Editing a nanobody against a Bradyrhizobium pilus assembly protein

The target is a pilus assembly protein N-terminal domain-containing protein from Bradyrhizobium.

Target sequence: MSGSTSSIELDRSFENILVGNADLIDVHRLGDRLVVVEALAAGSSNLIFVDRRSIAIANIRIIVSNSNAM

Starting nanobody, numbered sequentially: QVQLVESGGGLVQTGDSLRLSCAASGRTFSAQVYGWFRQAPGKERELVAAINWVGGNTYYADFAKGRFTISRDNAKNMLYLRMSSLKPEDTAVYYCAAGRSGAIPLNPSNYDYWGQGTQVTVSS

Co-folded model of the target and the binder:
Amino acid sequence: MSGSTSSIELDRSFENILVGNADLIDVHRLGDRLVVVEALAAGSSNLIFVDRRSIAIANIRIIVSNSNAM
Amino acid sequence: QVQLVESGGGLVQTGDSLRLSCAASGRTFSAQVYGWFRQAPGKERELVAAINWVGGNTYYADFAKGRFTISRDNAKNMLYLRMSSLKPEDTAVYYCAAGRSGAIPLNPSNYDYWGQGTQVTVSS
């Protein structure tokens, strides 16, 4: 949901995070292996974690859905 | 508001180096990511390199690795792109951009502030 947050912890250090659609999610780095993902709008976007050589070490698809009454 | 003005473009020969500069002014603390994009005729803008405000971490597109260096001078509010070993395919308009994302957006539409662009032409 928009406004919700969740955390992602990698088993390897990352240098940077690439985002496919920054209108849908924002990212707050909390450490070399830990980020908090903030949902901004419904949709989907990839987060690609890269090392210091800018080589992808993880590619995670984030799906933000609207809340349903049920 | 962030205002961005690029300079340093020009006509050079294959193998030459150039340094592009981007002067940032206004409320620069509202931007979290700065980047250089380029657009060749008939192509879409593509990310060249970016720098994260919080950590100072840099990212480079595959075509830029080993040839281009992004840097920032916080005291002068300047962003730089040093380009070496230039090739004809590097011919493009280069844009400085800034955004509020805590990550590095790949999509140009996710950057809120743009400069006017500076032309780089690399002759063979």

Every structure here is computed, and every effect on binding is a prediction drawn from the modelled interface, with nothing measured.

We begin with two nanobody edits, N57→S in CDR2 and G102→E in CDR3. N57 rests against the target's E15 and hydrogen bonds to it, while the backbone of G102 bonds to the target's D26. The pair is predicted to bind better, and becomes the best design so far. S57 still touches E15 without the bond, and E102 now hydrogen bonds to the target's H28. The nanobody's Y59 and N110 also pick up target V50 and D23, respectively, while its P105 loses A22. Glutamate offers a reach that glycine lacks, which may help, but we cannot divide the credit.

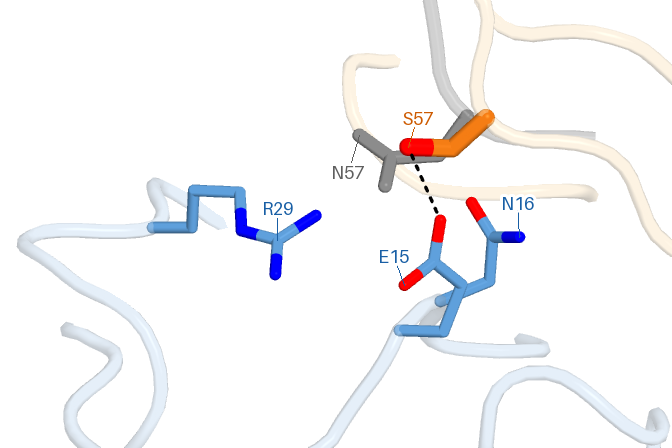
N57→S near target E15, N16 and R29, with the old side chain gray, the new one orange and target residues blue. These views use one predicted model apiece and draw its polar contacts as dashes; only those that persist from model to model count as bonds in the text.

Keeping both edits, we try I104→E in CDR3. The isoleucine lies against the target's N16 and L18, and its backbone pairs with those of I17 and V19, like a neighbouring strand. Predicted binding is sharply reduced, and the model cannot place the nanobody reliably. A charge probably sits poorly where a branched hydrocarbon covered the target's leucine.

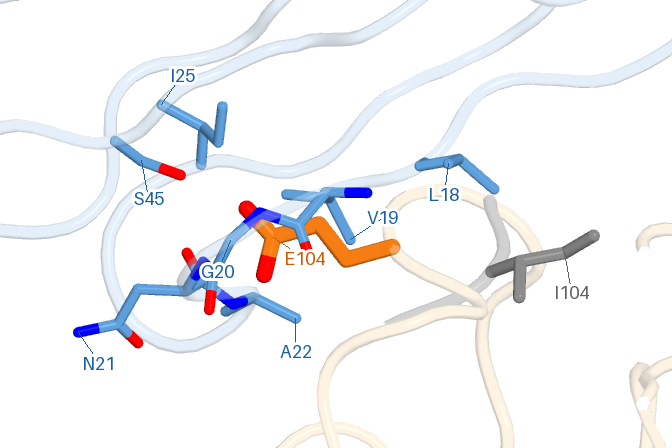
I104→E, overlaid on the earlier pose, near target L18, V19, G20, N21 and A22.

The next step is gentler chemically: I104→L, together with T58→S in CDR2, where the threonine's backbone bonds to the target's N16. This variant is predicted to bind far worse, with no dependable placement. Leucine is just as greasy as isoleucine but branches farther from the backbone and favors strands less, so shape may matter at 104. The serine could also contribute.

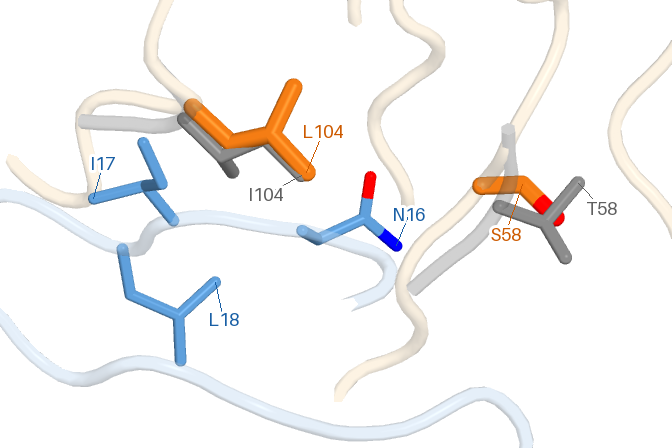
I104→L and T58→S with target N16, I17 and L18.

Now we edit on either side of I104, with A103→G and L106→F. A103 nestles against the target's I17, V19 and V27, while L106 touches L18 and pairs its backbone with V19. The modelled interface deteriorates badly, leaving the docking uncertain. Glycine may loosen the loop by removing a methyl group, or the phenyl ring may fit poorly beside L18.

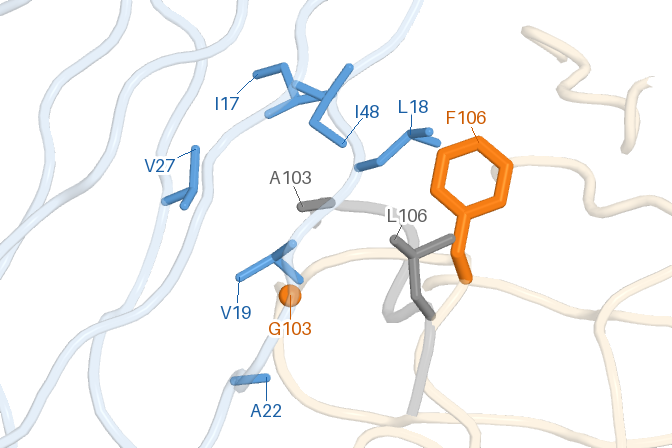
A103→G and L106→F, overlaid on the earlier pose, near target I17, L18, V19 and V27.

We then combine L106→F with N110→V, again replacing the leucine that covers target L18. N110, farther along CDR3, touches the target's A22 and hydrogen bonds to its backbone and to D23. Predicted affinity falls steeply, and no convincing complex emerges. Valine cannot make the amide's bonds. Phenylalanine is common to this step and the previous one, which makes it a suspect, though it is never tested alone.

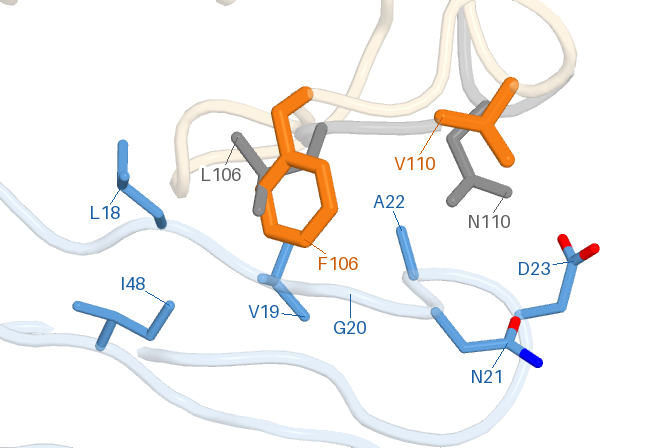
L106→F and N110→V with target L18, V19, A22 and D23.

Next come E102→F and N110→A, replacing the glutamate that bonds to target H28 and the asparagine that bonds to A22 and D23. These are expected to hurt greatly, and the model settles on no trustworthy arrangement. Both edits strip away hydrogen-bonding groups, so lost polar anchoring is a plausible cause, at either site or both.

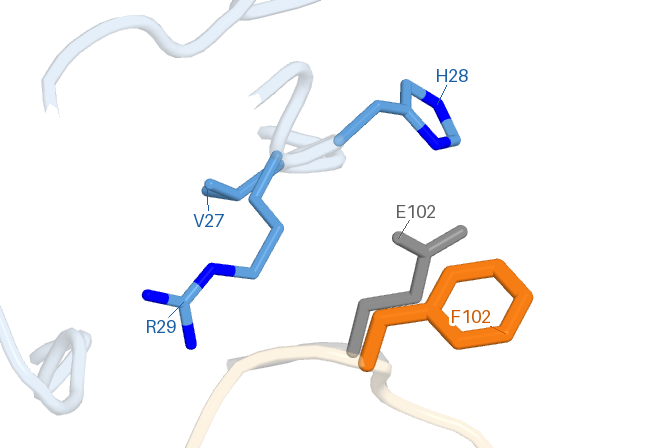
E102→F, overlaid on the earlier pose, beside target V27, H28 and R29.

Turning to CDR2, we make G55→R, at a position with no consistent contact with the target. Predicted affinity rises, and this is now the best design so far. The arginine lies against the target's R29, putting two positive charges close together. That sounds unfavorable, but arginines can stack their flat ends, and the target's acidic E15 is nearby. The added contact may outweigh the repulsion.

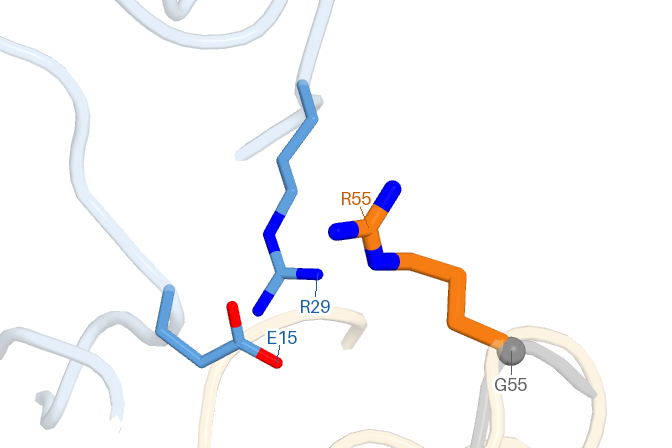
G55→R with target E15 and R29.

With R55 in place, we try A103→Y, a big increase in size at the alanine touching target I17, V19 and V27. Predicted binding is essentially unchanged, so we keep alanine. The tyrosine holds those contacts and reaches the target's A22, and the nanobody's L106 gains G20. However, its E102 stops resting on target H28, and its P105 leaves V19. There is evidently room for a ring, but the gains and losses may cancel.

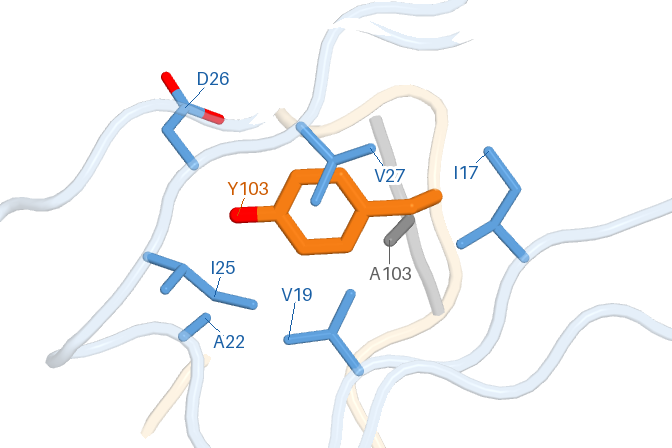
A103→Y among target I17, V19, A22 and V27.

We repeat A103→Y at that hydrophobic patch and add D112→S, a CDR3 position with no lasting target contact. The modelled interface is again about as good as that of the best design so far, and neither edit is kept. Tyrosine makes much the same trade, with L106 now also touching target V19. S112 stays clear of the target, which suggests that the aspartate's charge matters little here.

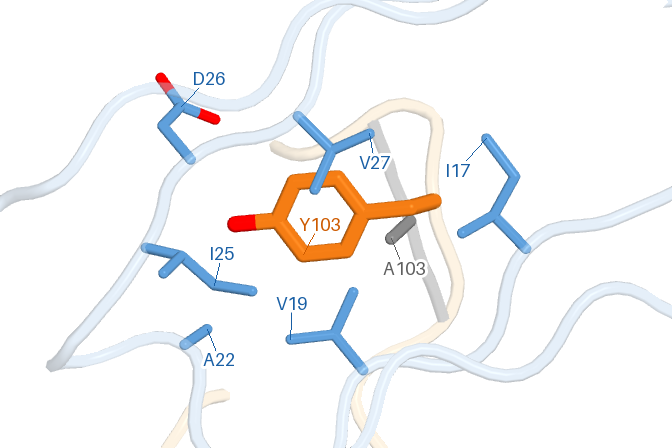
A103→Y with target I17, V19, A22, I25, D26 and V27.

The following step is Y111→W, at a CDR3 tyrosine that also sits away from the target. Predicted affinity holds level, and the edit is set aside. Tryptophan finds no regular contact either, so the larger ring seems simply to be tolerated.

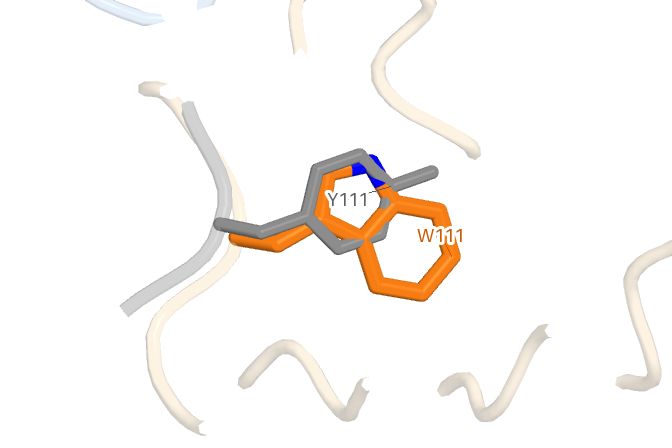
Y111→W, with no target residue close enough to draw.

Now we try E102→M. In the best design so far, the glutamate rests on the target's H28 and hydrogen bonds both to it and to the backbone of R29. The variant is predicted to bind much worse. Methionine still lies against H28 and R29, but the bonds are gone. Since the two side chains have similar reach, the likely lesson is that this spot needs the polar, charged tip, and filling the space is not enough.

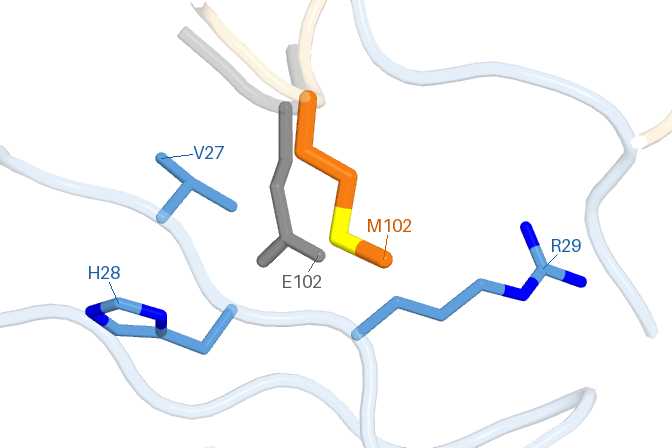
E102→M beside target V27, H28 and R29.

Back at the alanine facing target I17, V19 and V27, we make A103→L. Predicted binding is reduced. Leucine touches the same residues, but the neighbouring E102 no longer rests on target H28 or bonds to the backbone of R29. Size alone is an unlikely explanation, since tyrosine is tolerated. The branched shape may instead nudge the loop and disturb the glutamate.

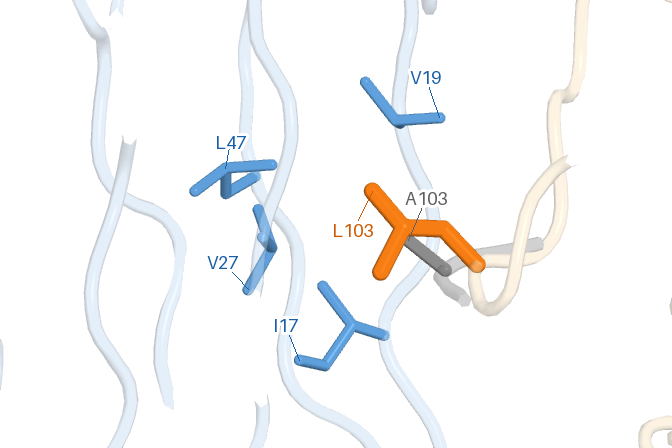
A103→L with target I17, V19, V27 and L47.

At the same site we try A103→S, adding a hydroxyl to the methyl that meets those hydrophobic residues. This is expected to hurt as well. Serine keeps only target I17, and the nanobody's P105 loses V19. A small polar group probably covers this greasy patch poorly, whereas tyrosine carries its hydroxyl beyond a broad nonpolar ring.

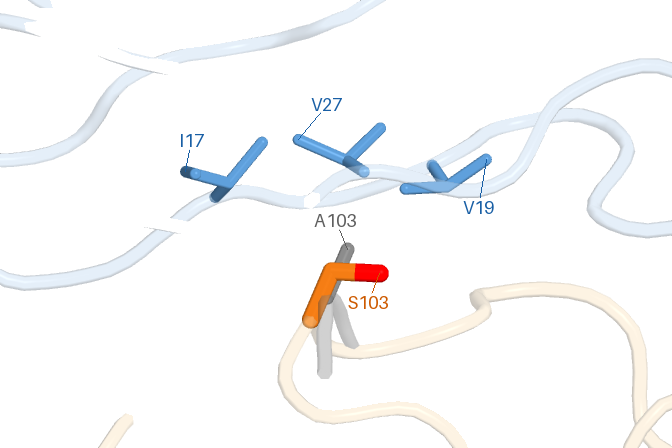
A103→S with target I17, V19 and V27.

We next pair A103→Y, over the same patch, with T58→Q, at the threonine whose backbone bonds to target N16. Predicted binding stays about the same, and we carry neither forward. Tyrosine again reaches the target's A22, while the nanobody's L106 gains V19 and G20 and its P105 loses V19. Q58 preserves the bond to N16, as we might expect when the side chain takes no part in it.

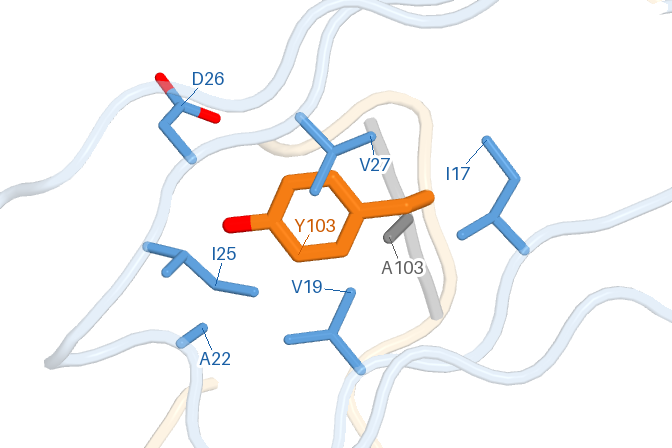
A103→Y beside target I17, V19, A22 and V27.

Then we make S101→T and I104→R in CDR3. S101 only grazes the target's V19 and A22, whereas I104 lies on N16 and L18 within the backbone pairing. Predicted affinity falls a long way, and the binding position becomes uncertain. The threonine cannot be cleared, but a long, charged arginine at 104 is the likelier cause, given how the other replacements of this isoleucine fare.

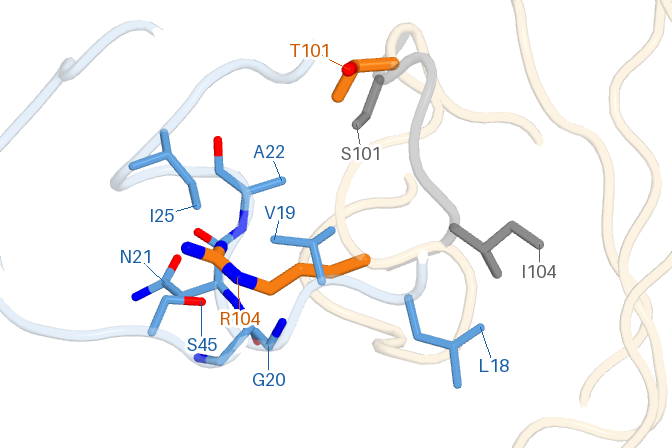
I104→R and S101→T, overlaid on the earlier pose, near target L18, V19, G20, N21 and A22.

In CDR2 we try S57→L and T58→G. By now S57 touches the target's E15 and hydrogen bonds to N16, which the backbone of T58 also holds. The modelled interface is no better or worse, so the best design so far stands. Leucine keeps the E15 contact without the bond, and even glycine maintains the backbone link to N16. These side chains appear fairly forgiving.

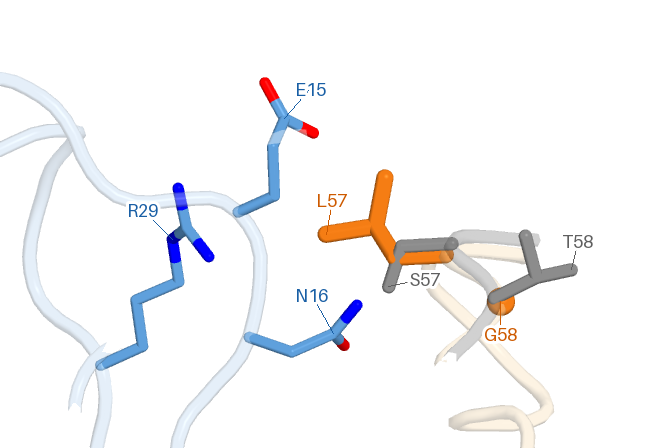
S57→L and T58→G with target E15, N16 and R29.

Moving along that loop, we make T58→H and Y59→W. T58 supplies the backbone bond to target N16, and Y59 lies across the target's L18, V50 and S54. The pair is predicted to bind far worse, and the model finds no reliable fit. Because position 58 accepts both glutamine and glycine, suspicion falls on the tryptophan, which may be too broad for the tyrosine's place. Histidine could still share the blame.

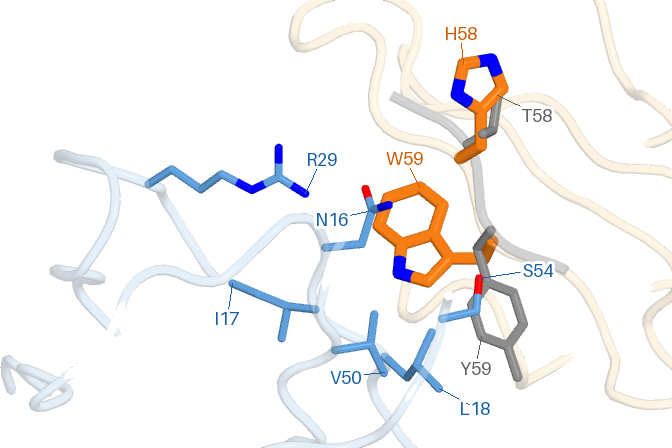
Y59→W and T58→H, overlaid on the earlier pose, near target N16, L18, V50 and S54.

Another step changes the threonine bonded to target N16, T58→N, along with N107→Y in CDR3, where the asparagine just brushes the target's G20. Predicted binding is effectively unchanged, and neither edit is retained. N58 keeps the backbone bond, Y107 settles against G20, and the nanobody's L106 gains target V19. Extra contact at this edge apparently adds little.

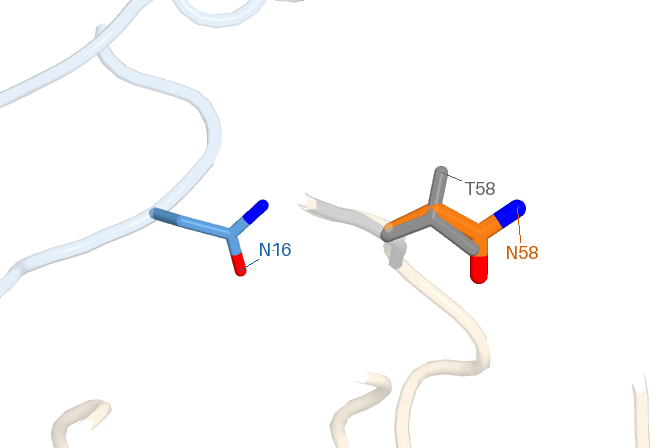
T58→N beside target N16.

Now we combine A103→Y and Y111→W, replacing the alanine on target I17, V19 and V27 and the tyrosine that stays off the target. The modelled interface improves, and we keep both. Y103 extends to the target's A22, and the nanobody's L106 gains V19 and G20 while its P105 loses V19. W111 still has no steady contact. Each edit is neutral alone, and these shifts also appear in neutral variants, so the contacts do not explain the gain. Perhaps tryptophan supports the loop in a shape that suits the tyrosine.

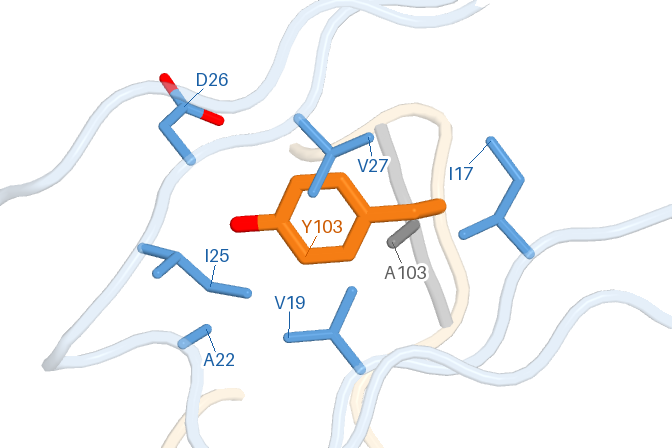
A103→Y with target I17, V19, A22 and V27.

That gives us the best design overall, carrying G55→R, N57→S, G102→E, A103→Y and Y111→W. It is predicted to bind far better than the starting nanobody, with a confidently modelled interface.

Final sequence: QVQLVESGGGLVQTGDSLRLSCAASGRTFSAQVYGWFRQAPGKERELVAAINWVRGSTYYADFAKGRFTISRDNAKNMLYLRMSSLKPEDTAVYYCAAGRSEYIPLNPSNWDYWGQGTQVTVSS

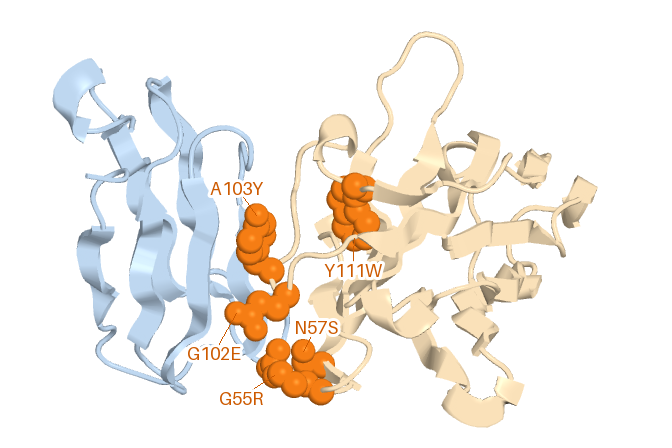
The whole final complex, with the target pale blue, the nanobody pale orange and the changed side chains as orange spheres.

So what does this target want? The predictions favor a CDR3 that pairs its backbone with the target's I17 and V19 and covers L18 with aliphatic side chains. Keep I104 and L106, and especially avoid charge at 104. Position 103 suits alanine or tyrosine over target I17, V19 and V27, with tyrosine best when joined by W111, while leucine and serine are disfavored.

Around that core, the predictions favor polar anchors. Glutamate at 102 bonds near the target's H28 and R29, reaching the R29 backbone in the final design, and a hydrophobic replacement is best avoided. Asparagine at 110 holds target A22 and D23 and is worth keeping, although it is only ever replaced alongside other edits.

In CDR2, the predictions favor arginine at 55, which ends up bonded to the target's E15 backbone near R29, and keeping tyrosine at 59 against L18, V50 and S54. The framework's Y60 and K65 bond to target S54 and remain untested. Positions 57 and 58 allow more variety, provided the backbone link to the target's N16 survives.